Client: My target is an FHA domain-containing protein from a Gammaproteobacteria bacterium: MPKLVLVFEDVAVKEYALARQELLIGRLPEAAISLDDATVSSRHAILESEVARDHSQTFYIRDLSSRNGTYMDGRRILRKPLHHGDEFRIGWSTFRFLASDGRVLQV

My starting binder is a nanobody: EVQLVESGGGLVQPGGSLRLSCAASGGTLSSDVVGWFRQAPGKEREFVAAINTSTGRTAYADSVKGRFTISADNSKNTAYLQMNSLKPEDTAVYYCAKKRSSRFADWGQGTLVTVSS

Structure prediction before any mutation:
Amino acid sequence: MPKLVLVFEDVAVKEYALARQELLIGRLPEAAISLDDATVSSRHAILESEVARDHSQTFYIRDLSSRNGTYMDGRRILRKPLHHGDEFRIGWSTFRFLASDGRVLQV
Amino acid sequence: EVQLVESGGGLVQPGGSLRLSCAASGGTLSSDVVGWFRQAPGKEREFVAAINTSTGRTAYADSVKGRFTISADNSKNTAYLQMNSLKPEDTAVYYCAKKRSSRFADWGQGTLVTVSS
């Protein structure tokens, strides 16, 4: 199962299972990922997935017109696909996307 | 391989304080990342705090921010968790852990903290 992890000094300190198609990230307490960070908008970004015609699933991080932005590689983004090991930053928090290794079918 | 031993747990009233220690042997905590985690009955282990022992940078779970302080004394090869304004929801077994490569891989056996009237 794919995961999103909160990263500190290149080590995962918290994991979030991506069992749903959409996870809200923001300062709202009811957000799927709630950040206690004044630089983060109430509804800041959303992690969402799309299923292609070949049944492959791609995850995206999409900024929800946040005040301070969502960043990848130091650049402000609007919507970007996430591949294994990709990182994005919201406020003072850095997240890393980990693709599921269980998609490899063994016979 | 680093061996980690937690101490300082116990029973405390709400609003009270405790200081946990994580003593290391068979290796050093200096120039590394040390973390505290906790596991309440029936719950998954959760992140509490972490420190880079060389830079002093810290991170905290939102639930403990402002109440808990992680620190390290490299001369004593020991990390600490100062817990203030304790609440019943802080009741858990507290584990210290040390980074190895890109994972927390060396773990202590835990110390029980009970916050109850």

Where does it sit?

Consultant: Every structure and outcome here is computed rather than measured, reflecting how a structure prediction model rates each variant's interface. Numbering runs sequentially along each chain.

The nanobody covers two target strands carrying F8, V11 and V13, joined by an acidic loop, E9 and D10. Its CDR1 and CDR2 loops meet F8 and E9, CDR3 reaches E9, V11 and V13, and framework residue F47 rests on V13. Each design modifies the best so far, the parent sequence.

Client: What about K to I at position 99? This CDR3 lysine hydrogen-bonds to the target's E9 backbone and lies against V11.

Consultant: That gives a predicted loss, with no reliable pose. Isoleucine's side chain cannot donate that hydrogen bond and lacks a charge that probably suits the acidic loop.

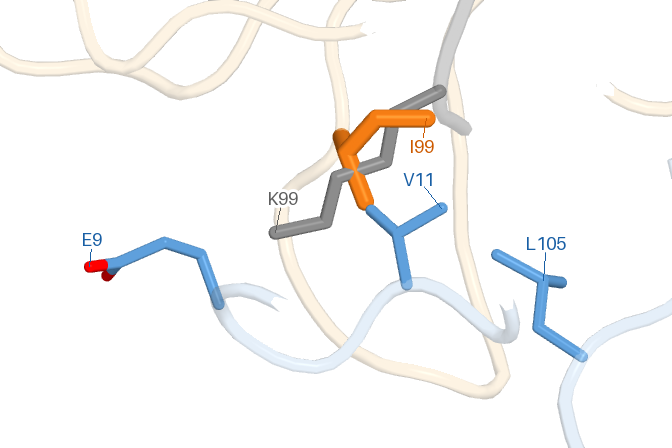
K to I at position 99 near target E9, V11 and L105, with the old side chain gray, the new orange and target residues blue. These views use one predicted model apiece and draw its polar contacts as dashes; the discussion ignores those that don't recur across predictions.

Client: And A to E at position 50, T to S at 58 and S to R at 102? A50 sits against target F8, T58 grazes it, and S102 brushes D10 and V11.

Consultant: This design is far less likely to bind, by the model, and its placement is uncertain. Glutamate may fit poorly against nonpolar F8, but no swap is isolated.

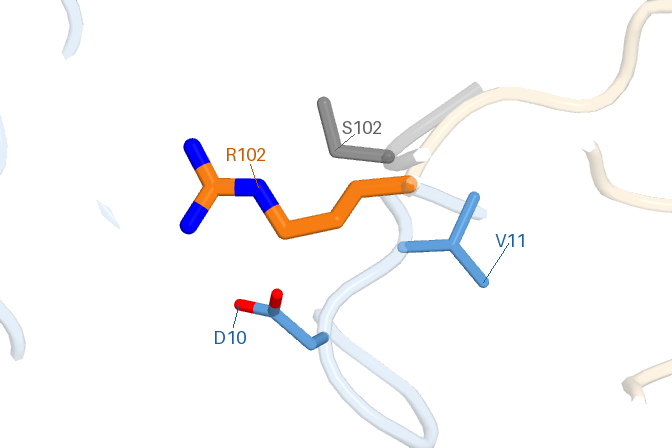
S to R at position 102, overlaid on the parent pose near target D10 and V11.

Client: What of V to F at position 33, where CDR1 touches target F8 and E9?

Consultant: It is a predicted loss. No dependable pose emerges; perhaps the ring is too large for the space valine fills.

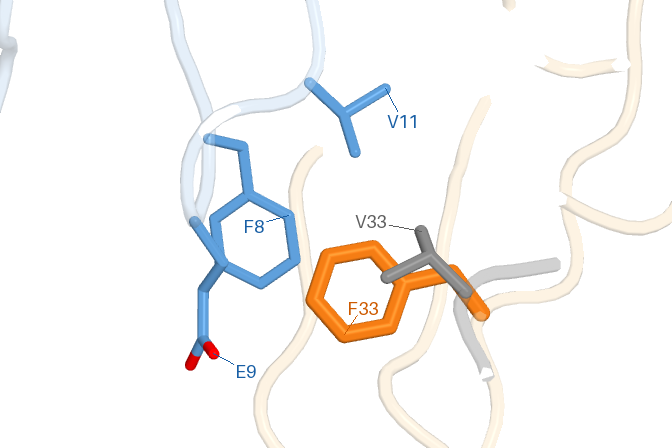
V to F at position 33, with target F8, E9 and V11.

Client: Consider N to R at position 52, R to Y at 57 and S to T at 102. N52 hydrogen-bonds to target E9, R57 salt-bridges E9 and touches F8, and S102 makes only glancing contact.

Consultant: By the model, binding is less likely. The pose is unclear, but replacing both of E9's polar partners in CDR2 could be the cost.

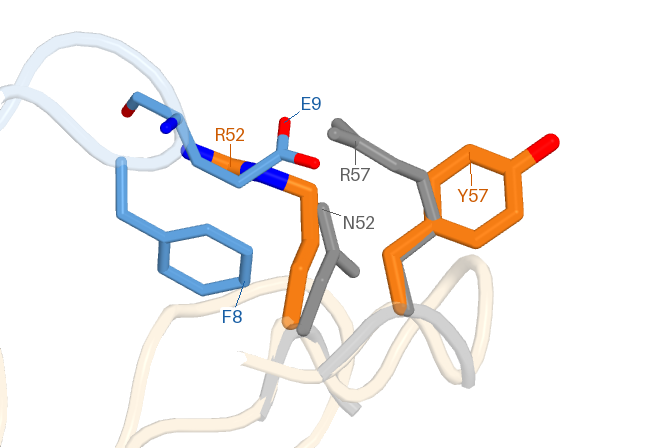
R to Y at position 57 and N to R at 52, overlaid on the parent pose near target F8 and E9.

Client: How about R to W at position 103? This binder arginine only skims target V11.

Consultant: A predicted gain makes this the parent sequence. Tryptophan lies against the target's A12, L98, L105 and its own R103, while binder S102 gains a backbone-to-backbone hydrogen bond with A12. The broad ring probably covers nonpolar surface and settles CDR3 along the strand.

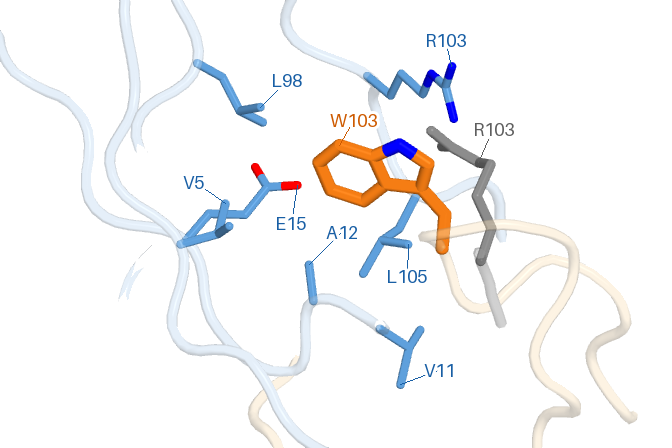
R to W at position 103, with target residues including A12, L98, R103 and L105.

Client: Then S to M at position 102, which now has that backbone bond to target A12?

Consultant: The design is more likely to bind, by the model, and becomes the parent sequence. The bond stays, methionine reaches target L98, and binder K99 picks up contact with D10. The longer side chain plausibly extends the hydrophobic patch.

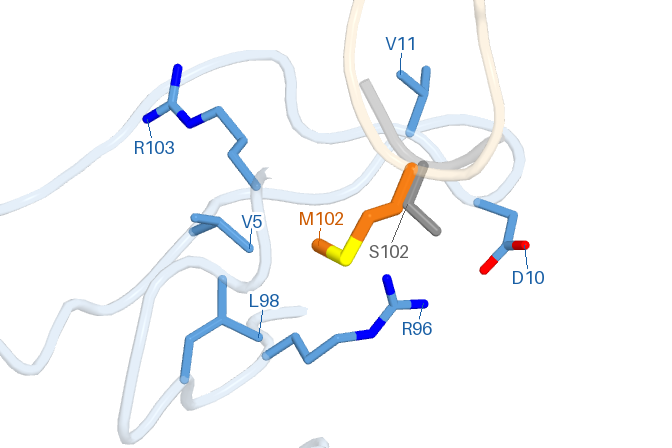
S to M at position 102, with target residues including D10, V11 and L98.

Client: What about N to T at position 52, S to A at 101 and W to Y at 103? N52 hydrogen-bonds to target E9, S101 grazes D10, and W103 now spans target V5, A12, E15, L98, D101 and R103.

Consultant: Together they bring a large predicted loss and no trustworthy pose. Tyrosine may cover less surface than tryptophan, though the other swaps could contribute.

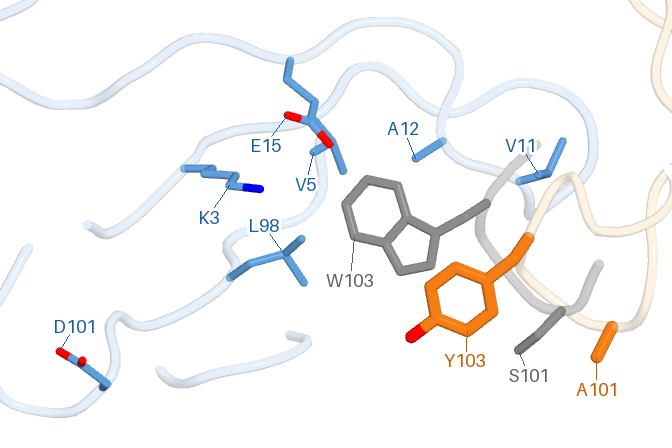
W to Y at position 103 and S to A at 101, with target residues including V5, A12, E15 and L98.

Client: And R to E at position 57, which touches target F8 and salt-bridges E9?

Consultant: The result is a predicted loss. Glutamate keeps the F8 contact but not the salt bridge, and binder W103 loses touch with target R103. Repulsion from E9 is a likely cause.

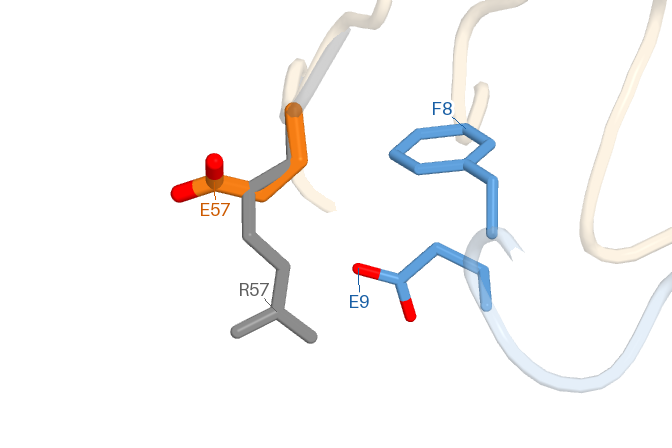
R to E at position 57, with target F8 and E9.

Client: Take N to W at position 52, T to W at 58 and W to I at 103. N52 bonds to target E9, T58 brushes F8, and W103 covers the patch around A12 and L98.

Consultant: Binding becomes much less likely, by the model, which cannot place the nanobody reliably. Added bulk in CDR2 and the missing CDR3 ring are both possible causes.

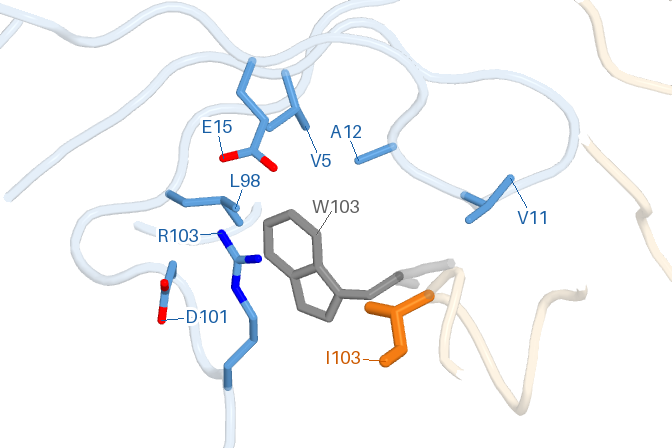
W to I at position 103, overlaid on the parent pose near target residues including V5, A12, E15 and L98.

Client: What does K to G at position 99 do? In this parent sequence, the lysine rests against target D10 and V11.

Consultant: It produces a predicted loss. Glycine hardly reaches V11. Binder R57 gains contact with E9 and M102 a backbone bond with D10, but these apparently cannot replace lysine's reach and charge.

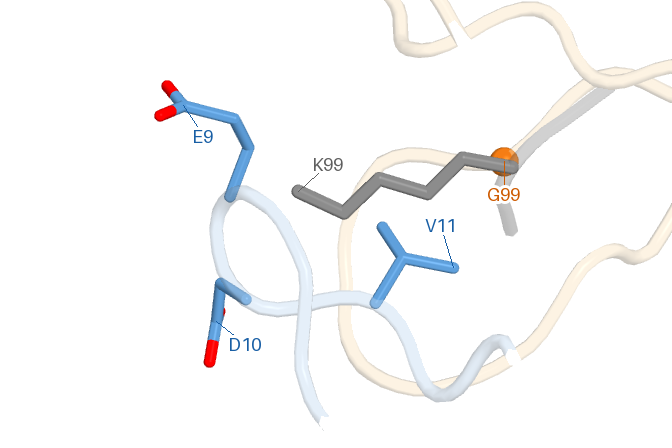
K to G at position 99, with target E9, D10 and V11.

Client: And K to Y at position 99, starting from the same D10 and V11 contacts?

Consultant: Here the predicted loss is large. No clear pose results, but a rigid, uncharged ring may suit the acidic loop poorly.

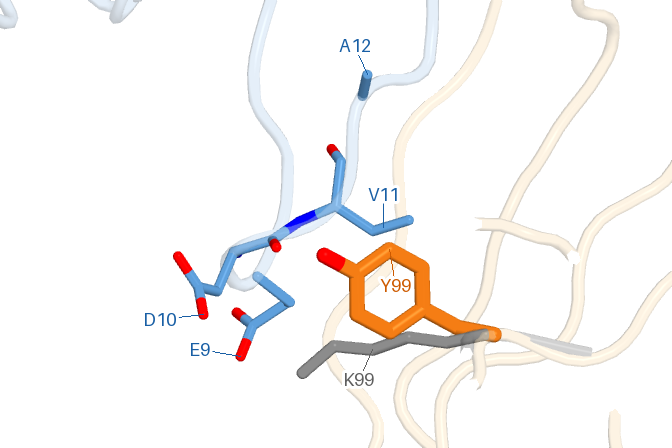
K to Y at position 99, overlaid on the parent pose near target E9, D10, V11 and A12.

Client: What about K to I at position 99 in the current parent sequence, where lysine touches target D10 and V11?

Consultant: The model makes it far less likely to bind. Isoleucine meets target V11 and L105, and the pose shifts. Binder F37 gains L105, F47 gains V11 and D62 trades target D36 for a salt bridge with K14, while binder V33 leaves F8. The new contacts seem to reflect a less favorable placement.

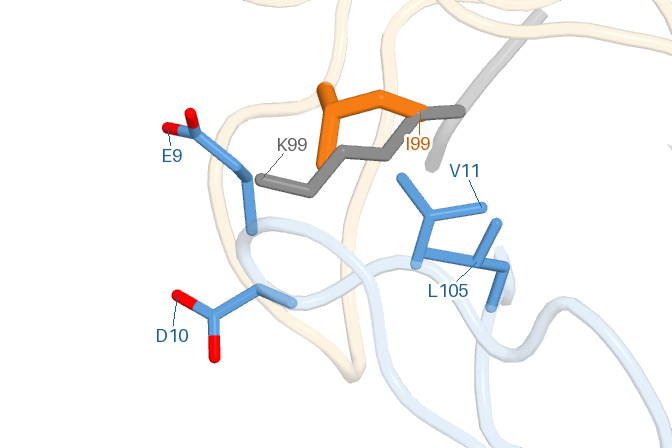
K to I at position 99, with target E9, D10, V11 and L105.

Client: Suppose CDR2 takes N to K at position 52, R to K at 57 and A to R at 59. N52 hydrogen-bonds to target E9, R57 salt-bridges it, and both R57 and A59 touch F8.

Consultant: That is a predicted gain, and all three swaps enter the parent sequence. K52 touches E9 without the hydrogen bond, and K57 keeps the salt bridge and F8 contact. R59 lies against target L6 and F8 and hydrogen-bonds to S93 and the W92 backbone. Binder D62 and K65 also gain hydrogen bonds to the target's D36 backbone. Arginine's reach may help, but its share cannot be separated.

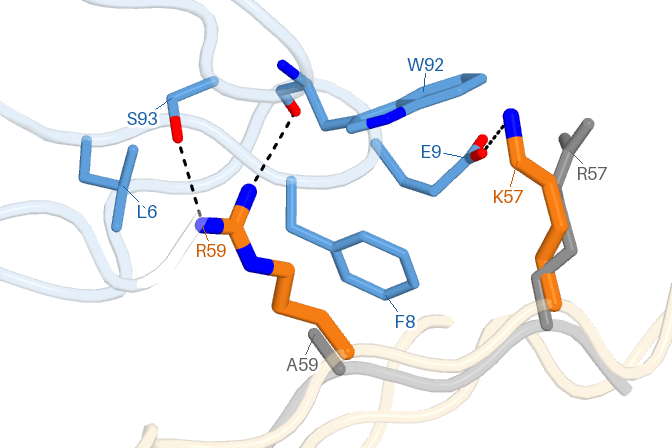
A to R at position 59 and R to K at 57, with target L6, F8, E9, W92 and S93.

Client: How does K to P at position 52 fare? That lysine leans on target E9.

Consultant: It suffers a large predicted loss, leaving the pose uncertain. Proline removes a positive charge beside E9 and may distort the CDR2 backbone.

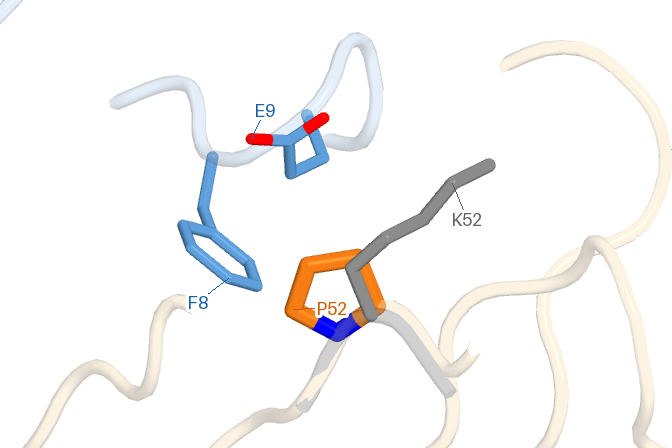
K to P at position 52, overlaid on the parent pose near target F8 and E9.

Client: And K to F at position 99, where lysine still contacts target D10 and V11?

Consultant: This design is much less likely to bind, by the model. Phenylalanine touches V11 and L105 but not D10. Binder F37 gains target L105, and M102 gains V11 and A12 but leaves L98. Binder R59 loses its W92 bond, and W103 its E15 contact. A bulky hydrophobe here seems to disturb contacts across the interface.

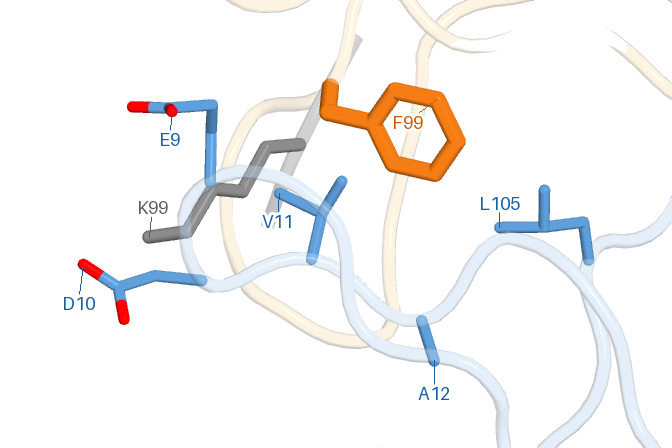
K to F at position 99, with target residues including D10, V11 and L105.

Client: What about F to Y at position 104? This CDR3 ring sits on target V11, A12 and V13.

Consultant: A large predicted loss follows, without a reliable pose. Tyrosine adds only a hydroxyl, suggesting a snug, nonpolar site.

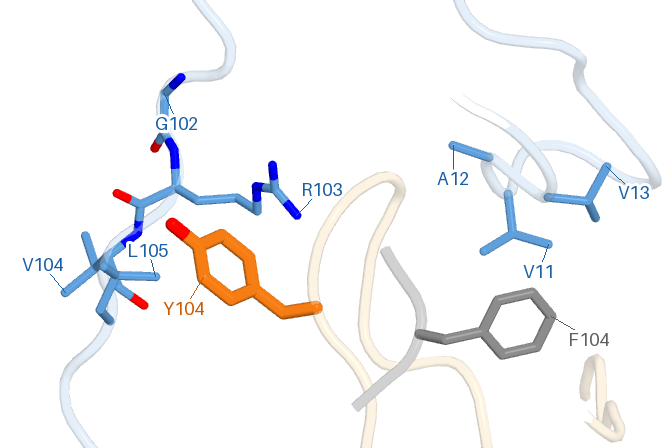
F to Y at position 104, overlaid on the parent pose near target residues including V11, A12 and V13.

Client: And F to G at position 104, replacing that same ring on V11, A12 and V13?

Consultant: By the model, binding is far less likely, and the placement is unresolved. Removing the side chain presumably leaves a gap over the hydrophobic strand.

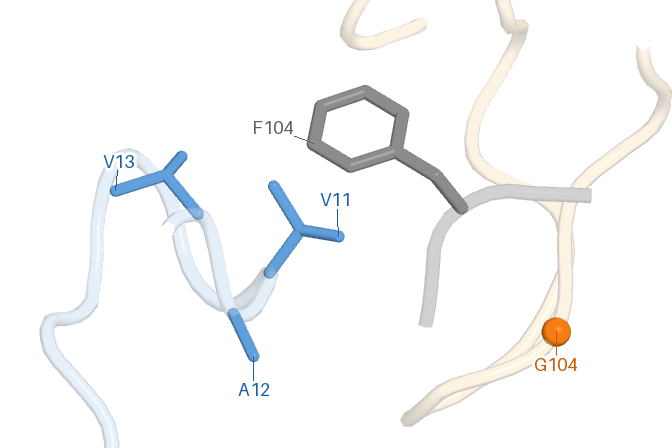
F to G at position 104, overlaid on the parent pose near target V11, A12 and V13.

Client: Which design is best overall?

Consultant: The one carrying K52, K57, R59, M102 and W103, a large predicted gain over the start with a confidently modelled interface: EVQLVESGGGLVQPGGSLRLSCAASGGTLSSDVVGWFRQAPGKEREFVAAIKTSTGKTRYADSVKGRFTISADNSKNTAYLQMNSLKPEDTAVYYCAKKRSMWFADWGQGTLVTVSS

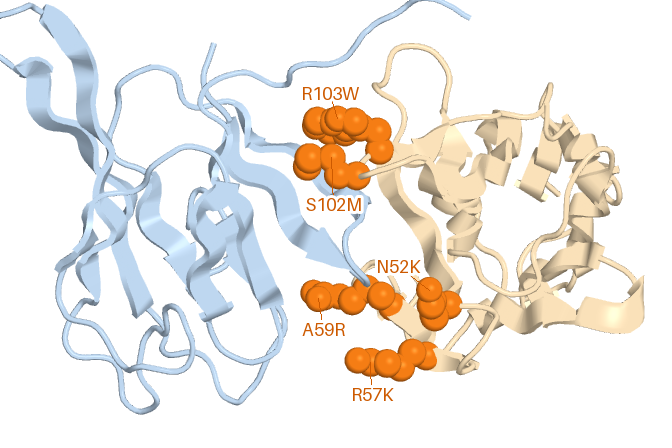
The final complex, with the target pale blue, the binder pale orange and side chains that differ from the start as orange spheres.

Client: So what does this target want from a binder?

Consultant: The predictions favor nonpolar cover on its strands and positive charge beside its acidic loop. In CDR3, that means phenylalanine at 104 on target V11 to V13, tryptophan at 103 across V5, A12, E15 and L98, and methionine at 102 against L98, its backbone paired with A12. Lysine at 99, beside D10 and V11, outranks every replacement tried.

In CDR2, they favor lysines at 52 and 57 near target E9 together with arginine at 59 reaching W92 and S93, supported only as a set. Small residues at binder positions 33 and 50 appear to suit target F8, while the framework's F47 covers V13, and D62 and K65 meet D36.

They argue against glutamate at 57, proline at 52, phenylalanine at 33, glycine or bulky uncharged residues at 99, and either removing the ring at 104 or adding a hydroxyl to it.